# Fitting a nanobody to a helical surface of an actinomycete transcriptional activator

How does a small binder grip a surface that mixes hydrocarbon, amides and charges of both signs? This site on a transcriptional activator from Actinomycetes offers all of these, spread over helices and their connecting loops. Covering polar groups strips away their water, so a binder has to offer suitable partners in return.

The target sequence: MLDGTEAVKRASQFELPADTPRERVGHHWIDLARGQLYHGDRRQALVALQKARRIAPSQTRYHPMVHETIRVLVHHEHRRSDTLSGFARWIGLKL

The starting binder, a 113-residue nanobody: EVQLVESGGGVVQPGGSLRLSCVASRINFRDSVMAWYRQTPGNQRDWLATILDTGGTVYADSVKGRFTVSRDNAKNTVYLQMNSLRPEDTALYYCRDIYNDYWGQGTLVTVSS

This is the structural model for those sequences.
Amino acid sequence: MLDGTEAVKRASQFELPADTPRERVGHHWIDLARGQLYHGDRRQALVALQKARRIAPSQTRYHPMVHETIRVLVHHEHRRSDTLSGFARWIGLKL
Amino acid sequence: EVQLVESGGGVVQPGGSLRLSCVASRINFRDSVMAWYRQTPGNQRDWLATILDTGGTVYADSVKGRFTVSRDNAKNTVYLQMNSLRPEDTALYYCRDIYNDYWGQGTLVTVSS
């Protein structure tokens, strides 16, 4: 598992040609979400995961790093947004 | 229409400094993740630095210690301070909104005696 700094570096270095398979684009957003979480930007981590969900829903729904990221967000949120709660339910996390 | 406009490029001698600016319009800048890249003719763009909406920064090894990225949310602007410039830093410099994949048109930096 890459640390958050390396995840941000990978996502930043990756230019996505127009014909990039959707699963690879989804991985880009998942990597960036992990980097955002590592740097304490919980709101943007969720934004990146929402982009991954839109692009590659099956990959995102079952990805271990998505589950870990959402679990951390749920643990730290004083008051959970509808978006976070809906995402957690979608991947099967009990709240 | 979303626009990213870079400026501050020019001609500078080796060892000199330049500060590039990238002004963003019609995006949610406070929540953006912004990055700088450069490109020489015939080559792919090289990533240089990324700044998160929180102000956290990450640098490519090739520029760490010489380049500093910063942001001013009140002015919708991201900056690249370039010090100790070398001839190999000559390139067209671009800013990018990573999450929305918007790019500026670039600003040219030439380092030569």

Every structure and outcome here comes from computer prediction rather than measurement. Residues are numbered sequentially along each chain, without an antibody numbering scheme. The starting design has no reliably modelled pose. Each trial makes one or two replacements in the best design so far, called the parent, and is compared with it.

## CDR3 and neighbouring loops

Trial 1 combines I98F and D101N, and the variant is predicted to be far better able to bind the target. A defined pose appears. The binder's Phe98 rests on the target's Ala11, Ser12 and Leu32, while its Asn101 touches the target's Leu16 and hydrogen bonds to the backbone of Glu15 and Leu16. The ring plausibly covers nonpolar surface, and the amide can donate hydrogen bonds where a carboxylate cannot, though this trial cannot divide the credit. Both replacements carry forward.

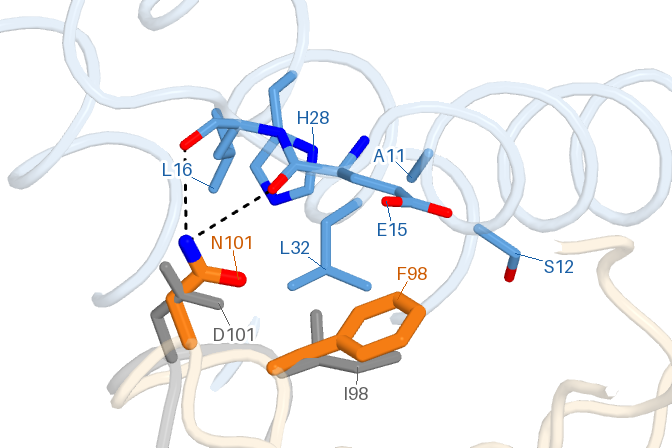
I98F and D101N near target Ala11, Ser12, Glu15, Leu16 and Leu32, with old side chains gray, new ones orange and target residues blue. In every panel, a dashed line is a polar contact in that particular model; the discussion ignores those that don't recur across predictions.

In trial 2, predicted affinity with V33A and F98D is severely compromised, and no dependable pose remains. The parent's Val33 only grazes the target's Gln36, whereas Phe98 lies against Ala11, Ser12 and Leu32. Putting a charge on that largely nonpolar patch is the likelier problem, although the replacements are not separated.

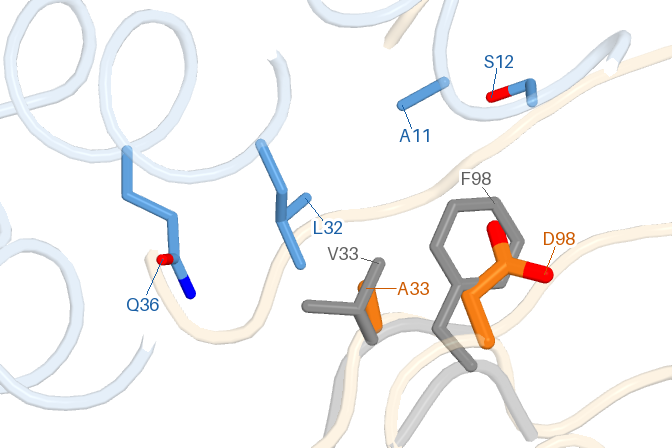
F98D and V33A laid onto the parent's pose, near target Ala11, Ser12, Leu32 and Gln36.

Swap in F98Y and Y99P for trial 3, and the modelled binder ends up much weaker, without a settled pose. The parent's Tyr99 contacts the target's Trp29, Leu32 and Lys51 and hydrogen bonds to Gln36. Proline gives up that reach and constrains the loop, while tyrosine at 98 brings a hydroxyl to a greasy patch. Either could be costly.

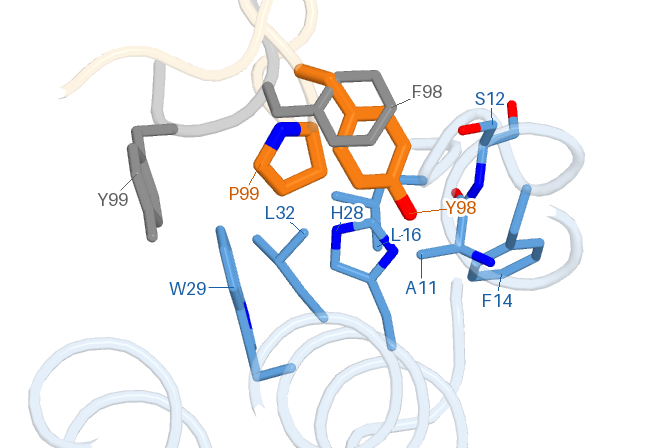
Y99P and F98Y laid onto the parent's pose, near target Ala11, Ser12, Trp29 and Leu32.

Trial 4, L52I with R96F, is expected to leave the binder far less able to bind. The model cannot place it with confidence. In the parent, Leu52 leans on the target's His39, and Arg96 hydrogen bonds to the target's Phe14 backbone. Phenylalanine's ring cannot supply that bond, and isoleucine branches closer to the backbone than leucine does, so both are suspects.

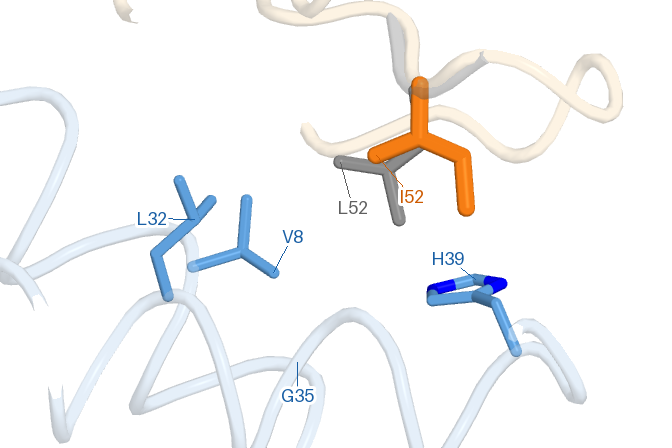
L52I laid onto the parent's pose, near target Val8, Leu32, Gly35 and His39.

## Around the target's Asp41, Arg43 and Gln44

For D53S in trial 5, computed affinity is greatly improved. The binder's Asp53 sits close to the target's Asp41, one negative charge facing another. Ser53 hydrogen bonds to that carboxylate instead. The gain probably comes from turning repulsion into attraction, and this variant becomes the parent.

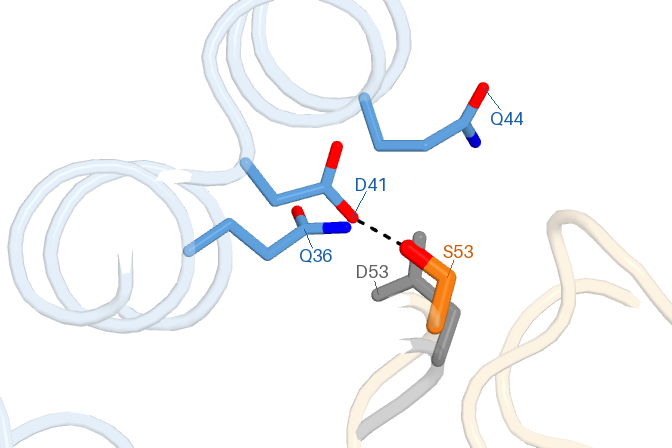
D53S beside target Gln36, Asp41 and Gln44.

Put in Y99A for trial 6, and predicted binding is much weaker. The binder's Tyr99 lies against the target's Trp29, Leu32 and Lys51, with hydrogen bonds to Gln36 and the Gln44 backbone. Alanine merely brushes Trp29 and Lys51, and the binder's Asp31 also loses its backbone bond to Gln44. Tyrosine seems valuable because it combines a broad ring with a polar tip.

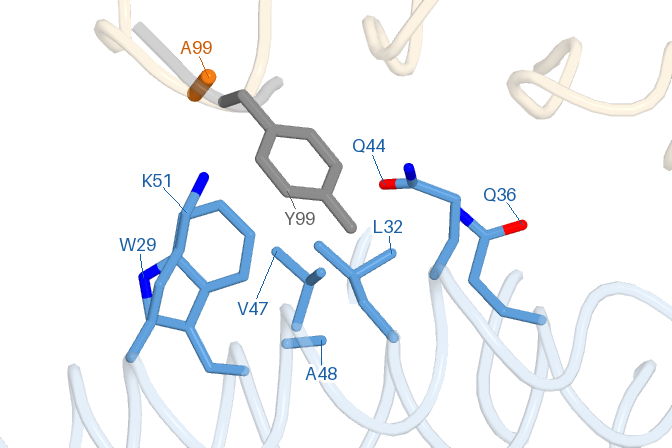
Y99A among target Trp29, Leu32, Gln36, Gln44 and Lys51.

The D31M variant of trial 7 is predicted to bind far less well. The parent's Asp31 forms a salt bridge with the target's Arg43 and meets Gln44 through packing and a backbone hydrogen bond. In the variant the pose shifts, and Met31 lies on the target's His27. The binder's Leu52 leaves Gln36, and its Arg96 loses contact with Phe14 and Glu15. A long, nonpolar side chain may fit poorly in the original polar setting.

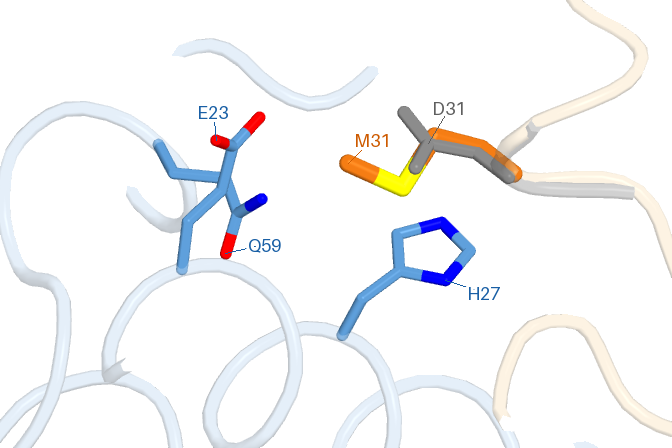
D31M near target Glu23, His27 and Gln59, with the old binder laid onto the new pose.

In trial 8, D31Y and V58I sharply reduce modelled affinity, leaving no trustworthy pose. Tyrosine puts a bulky ring where Asp31 meets the target's Arg43 and Gln44. Isoleucine enlarges Val58, which sits against the target's Thr5, Val8 and Lys9. Crowding is conceivable at either place.

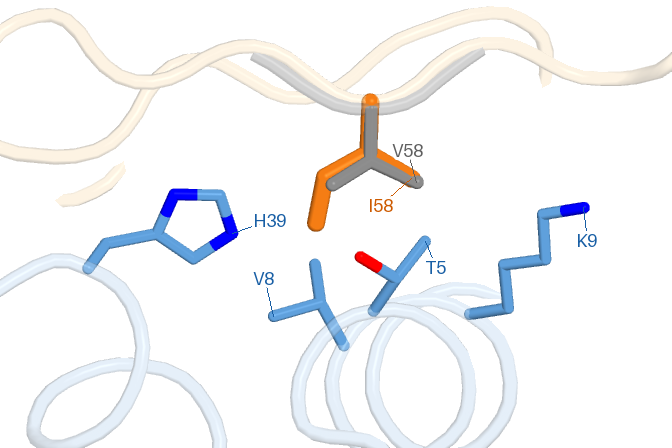
V58I laid onto the parent's pose, near target Thr5, Val8, Lys9 and His39.

Add T54N and G56S in trial 9, and the result is a stronger predicted binder. Asn54 keeps threonine's contact with the target's Asp41 and adds a hydrogen bond to the His39 backbone. Ser56 settles against His39, which glycine only skims, and the binder's Ser53 gains a backbone bond to Asp41. In exchange, Asp31 loses its backbone bond to the target's Gln44, and Tyr99 loses contact with Leu32 and the Gln44 backbone. A closer polar fit along CDR2 seems to outweigh those losses, and the pair enters the parent.

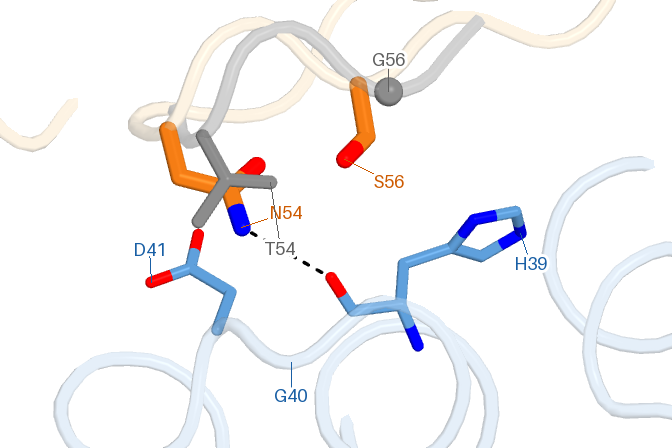
T54N and G56S beside target His39, Gly40 and Asp41.

## Where CDR3 and CDR1 meet the target

Trial 10, Y99T, is expected to leave the binder less able to bind. In this parent, Tyr99 contacts the target's Trp29, Val47 and Lys51 and hydrogen bonds to Gln36 and Gln44. Threonine retains only the bond from its own backbone to Lys51. The binder's Phe98 picks up the target's His28, but Ser53 loses its backbone bond to Asp41. A hydroxyl on a short side chain apparently cannot replace tyrosine's reach.

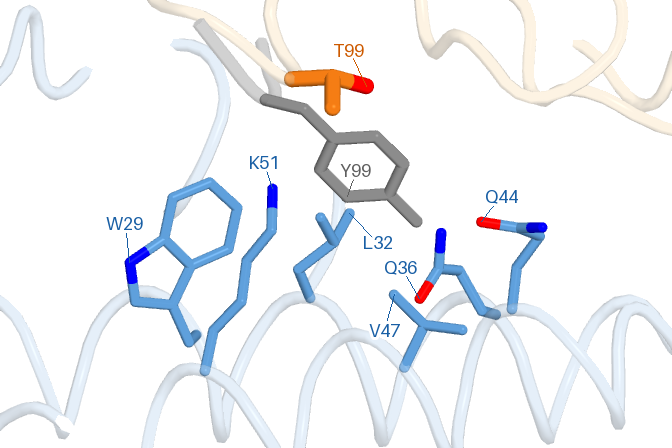
Y99T among target Trp29, Gln36, Gln44, Val47 and Lys51.

With D31Y and R96Y in trial 11, predicted affinity falls steeply and the pose becomes uncertain. The parent's Arg96 hydrogen bonds to the target backbone at Ser12 and Phe14, an arrangement well suited to arginine's forked tip and hard for tyrosine to copy. Asp31 also gives way to a large ring beside the target's Arg43 and Gln44, so neither replacement can be singled out.

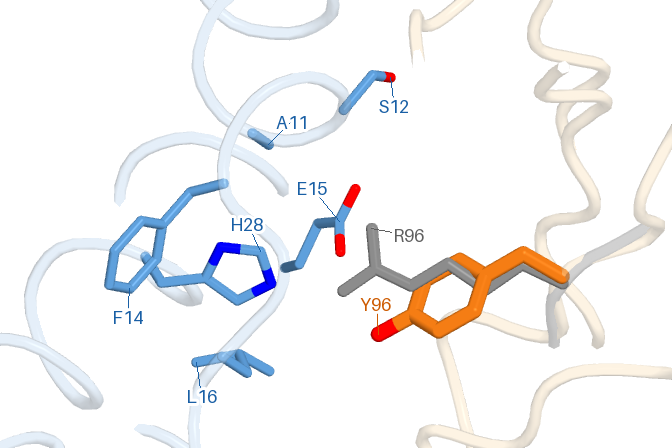
R96Y laid onto the parent's pose, near target Ser12, Phe14, Glu15 and Leu16.

Swap in D31N and N101D for trial 12, and the binder comes out much weaker in the model. Asn31 trades the salt bridge for hydrogen bonds to the target's Arg43 and Gln44, still resting on the latter. Asp101 loses asparagine's bonds to the target backbone at Glu15 and Leu16 and hardly reaches Leu16. Position 101 thus gives up more, and its new charge near Glu15 may add to the cost.

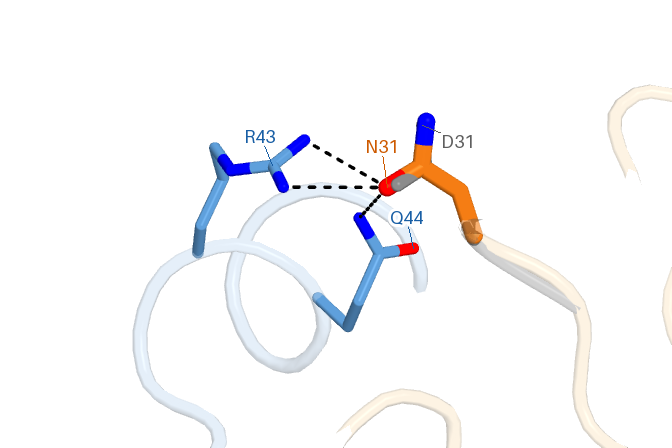
D31N beside target Arg43 and Gln44.

## CDR2 against the target's His39 and Val8

The L52I and S56Q variant of trial 13 is predicted to bind less well. Leu52 spans the target's Gln36 and His39, but isoleucine touches only His39. Gln56 contacts His39 just as serine does. The binder's Tyr99 regains the target's Leu32, while Ser53 loses its backbone bond to Asp41. One or both new shapes may unsettle CDR2.

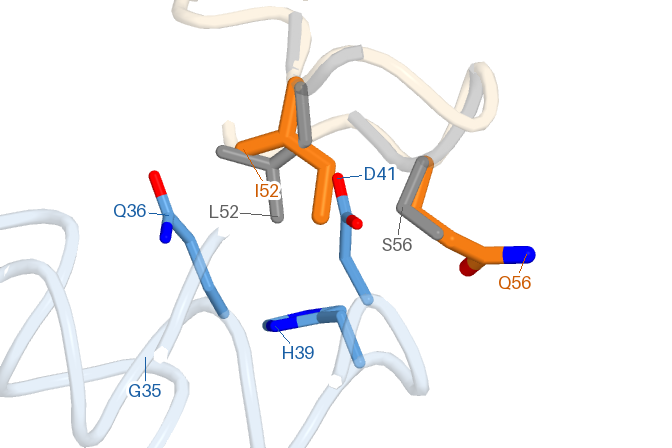
L52I and S56Q near target Gly35, Gln36, His39 and Asp41.

For S56Q with V58L in trial 14, computed affinity is badly compromised, and no clear pose emerges. The parent's Ser56 rests on the target's His39, and Val58 on Thr5, Val8 and Lys9. Both side chains grow, but without a pose the contacts cannot explain the loss.

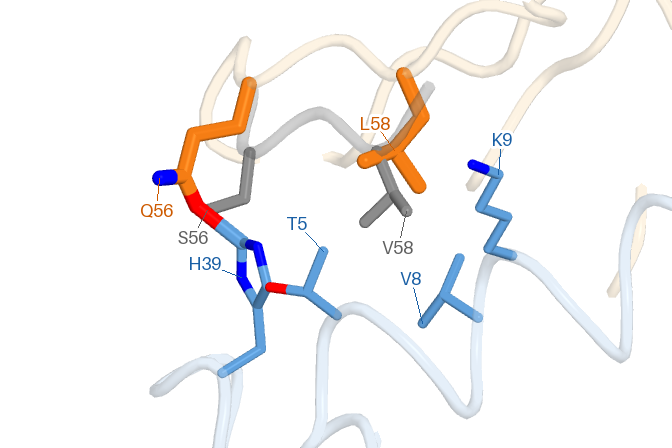
V58L and S56Q laid onto the parent's pose, near target Thr5, Val8, Lys9 and His39.

Introduce L52N in trial 15, and expected binding is far weaker. Asparagine hydrogen bonds to the target's Gln36 but gives up leucine's packing on Gln36 and His39. Contacts from the binder's Asp31 and Val33 rearrange around the target's Arg43 and Gln44. Further away, the binder's Arg45 loses its salt bridge to Glu15, and its Thr50 loses its packing on Val8. Leucine's nonpolar shape seems to seat the binder in a way the new bond cannot.

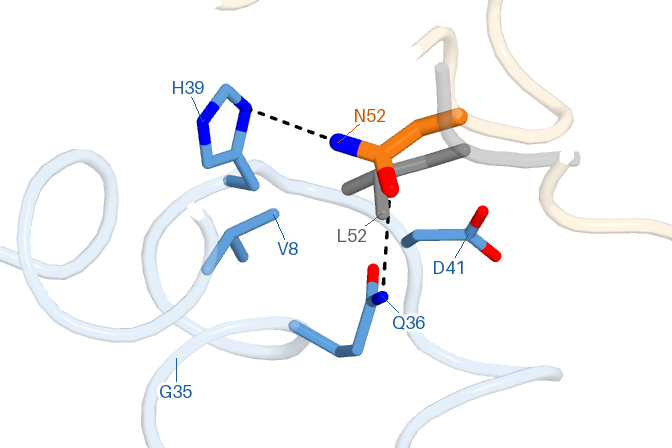
L52N near target Val8, Gln36, His39 and Asp41.

## Polar contacts and nearby packing

Trial 16, D31A, is predicted to leave the binder about as able to bind as the parent. Alanine loses the salt bridge to the target's Arg43 and makes only glancing contact with Gln44. The bridge therefore seems to be worth little, perhaps because water competes for both charges. Methionine's earlier result probably reflects what it adds more than what it removes. The parent keeps Asp31.

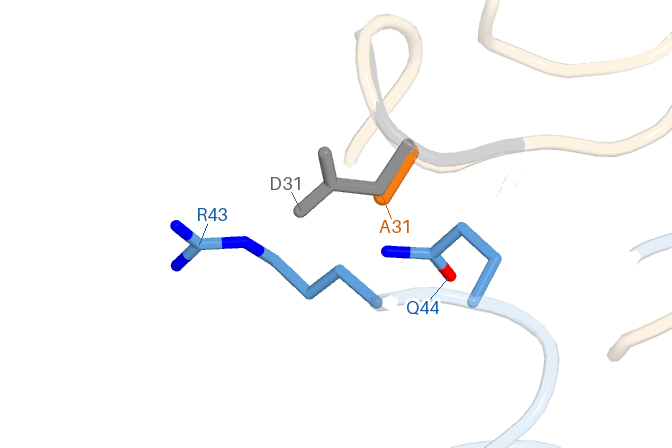
D31A beside target Arg43 and Gln44.

In trial 17, modelled affinity with T50S and R96M drops heavily, and the binder has no reliable placement. The parent's Thr50 touches the target's Val8 and hydrogen bonds to Ser12, and serine keeps its hydroxyl but lacks its methyl. Methionine has some of Arg96's length but no donors for the target backbone at Ser12 and Phe14. That looks the larger sacrifice, though it is not isolated.

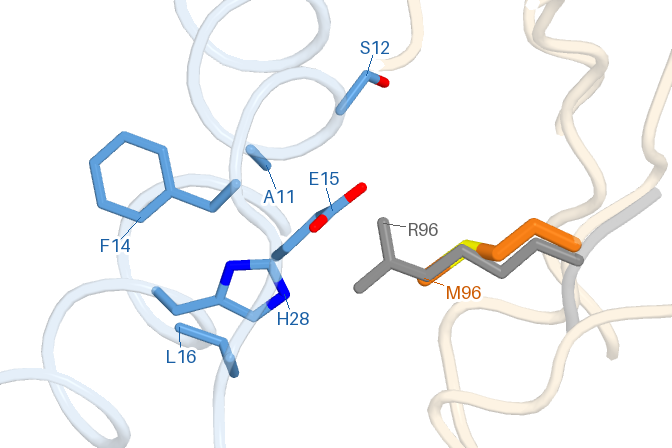
R96M laid onto the parent's pose, near target Ser12, Phe14, Glu15 and Leu16.

Swap in D31N alone for trial 18, and predicted binding is much like the parent's. Asparagine replaces the salt bridge with hydrogen bonds to the target's Arg43 and Gln44 and keeps the packing on Gln44. It is not carried forward, but its neutrality points to N101D as the cause of the loss in trial 12.

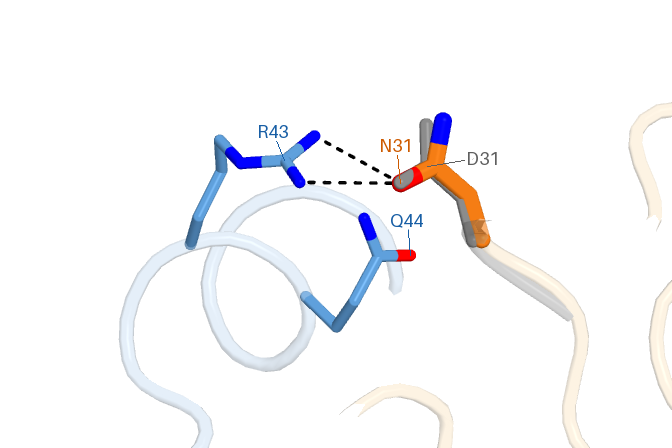
D31N near target Arg43 and Gln44.

Trial 19 pairs V58H with F98L, and the variant is expected to bind about as well as the parent. His58 keeps the target's Val8 and reaches His39, giving up Thr5 and Lys9. Leu98 keeps Ser12 but loses Ala11 and Leu32. The binder's Leu52 moves from His39 to Val8, Ser56 leaves His39, and Asp61 loses its salt bridge to Lys9. Meanwhile its Tyr99 regains Leu32, and Asp31 regains a backbone bond to Gln44. Gains and losses may roughly cancel, and the parent stays.

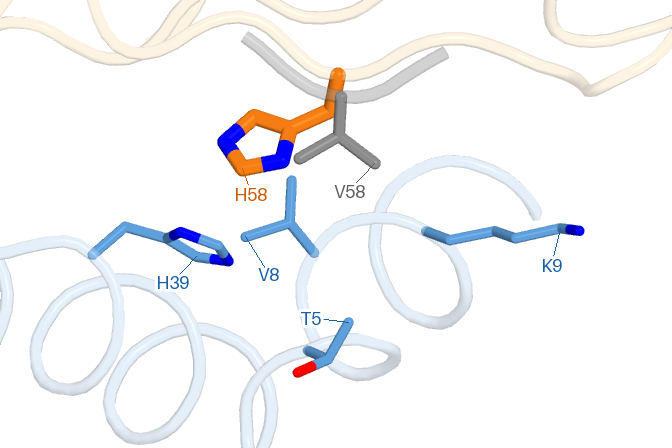
V58H near target Thr5, Val8, Lys9 and His39.

## What this target wants

The best design is the one from trial 9, carrying D53S, T54N, G56S, I98F and D101N. It has a confidently modelled interface and is predicted to bind far better than the start.

Its sequence: EVQLVESGGGVVQPGGSLRLSCVASRINFRDSVMAWYRQTPGNQRDWLATILSNGSTVYADSVKGRFTVSRDNAKNTVYLQMNSLRPEDTALYYCRDFYNNYWGQGTLVTVSS

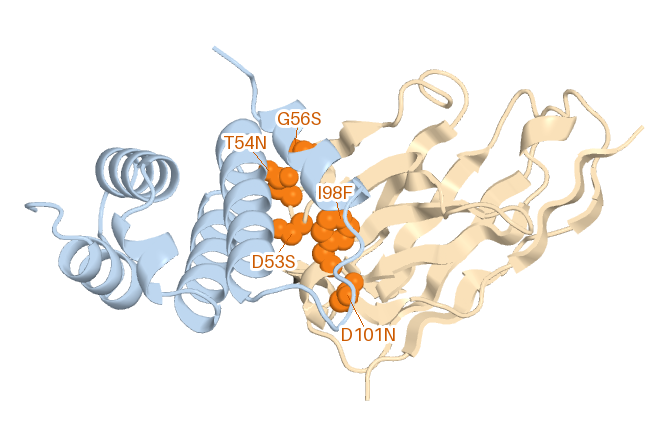
The whole final complex, with the target pale blue, the binder pale orange and side chains that differ from the start as orange spheres.

In the binder's CDR3, the predictions favor tyrosine at 99, reaching across the target's Trp29, Val47 and Lys51 to Gln36 and Gln44. They favor a neutral donor, asparagine, at 101 for the target backbone at Glu15 and Leu16. Position 98 appears to suit a hydrophobic side chain: phenylalanine, or leucine when paired with His58. Arg96 looks worth keeping for its bonds to the target backbone, although it is only ever replaced alongside another residue.

In CDR2, the predictions favor leucine at 52 against the target's Gln36 and His39, and small, neutral polar residues at 53, 54 and 56 around His39 and Asp41. The binder's Thr50 and Val58, with framework residues Tyr37, Arg45, Trp47, Asp61 and Trp103, cover the target from Thr5 to Glu15, though their individual worth is untested. Position 31 accepts aspartate, asparagine or alanine and needs no charge.

The predictions argue against negative charge at binder positions 53 and 101, and probably 98. They also disfavor short side chains at 99, asparagine at 52, and long or bulky side chains at 31.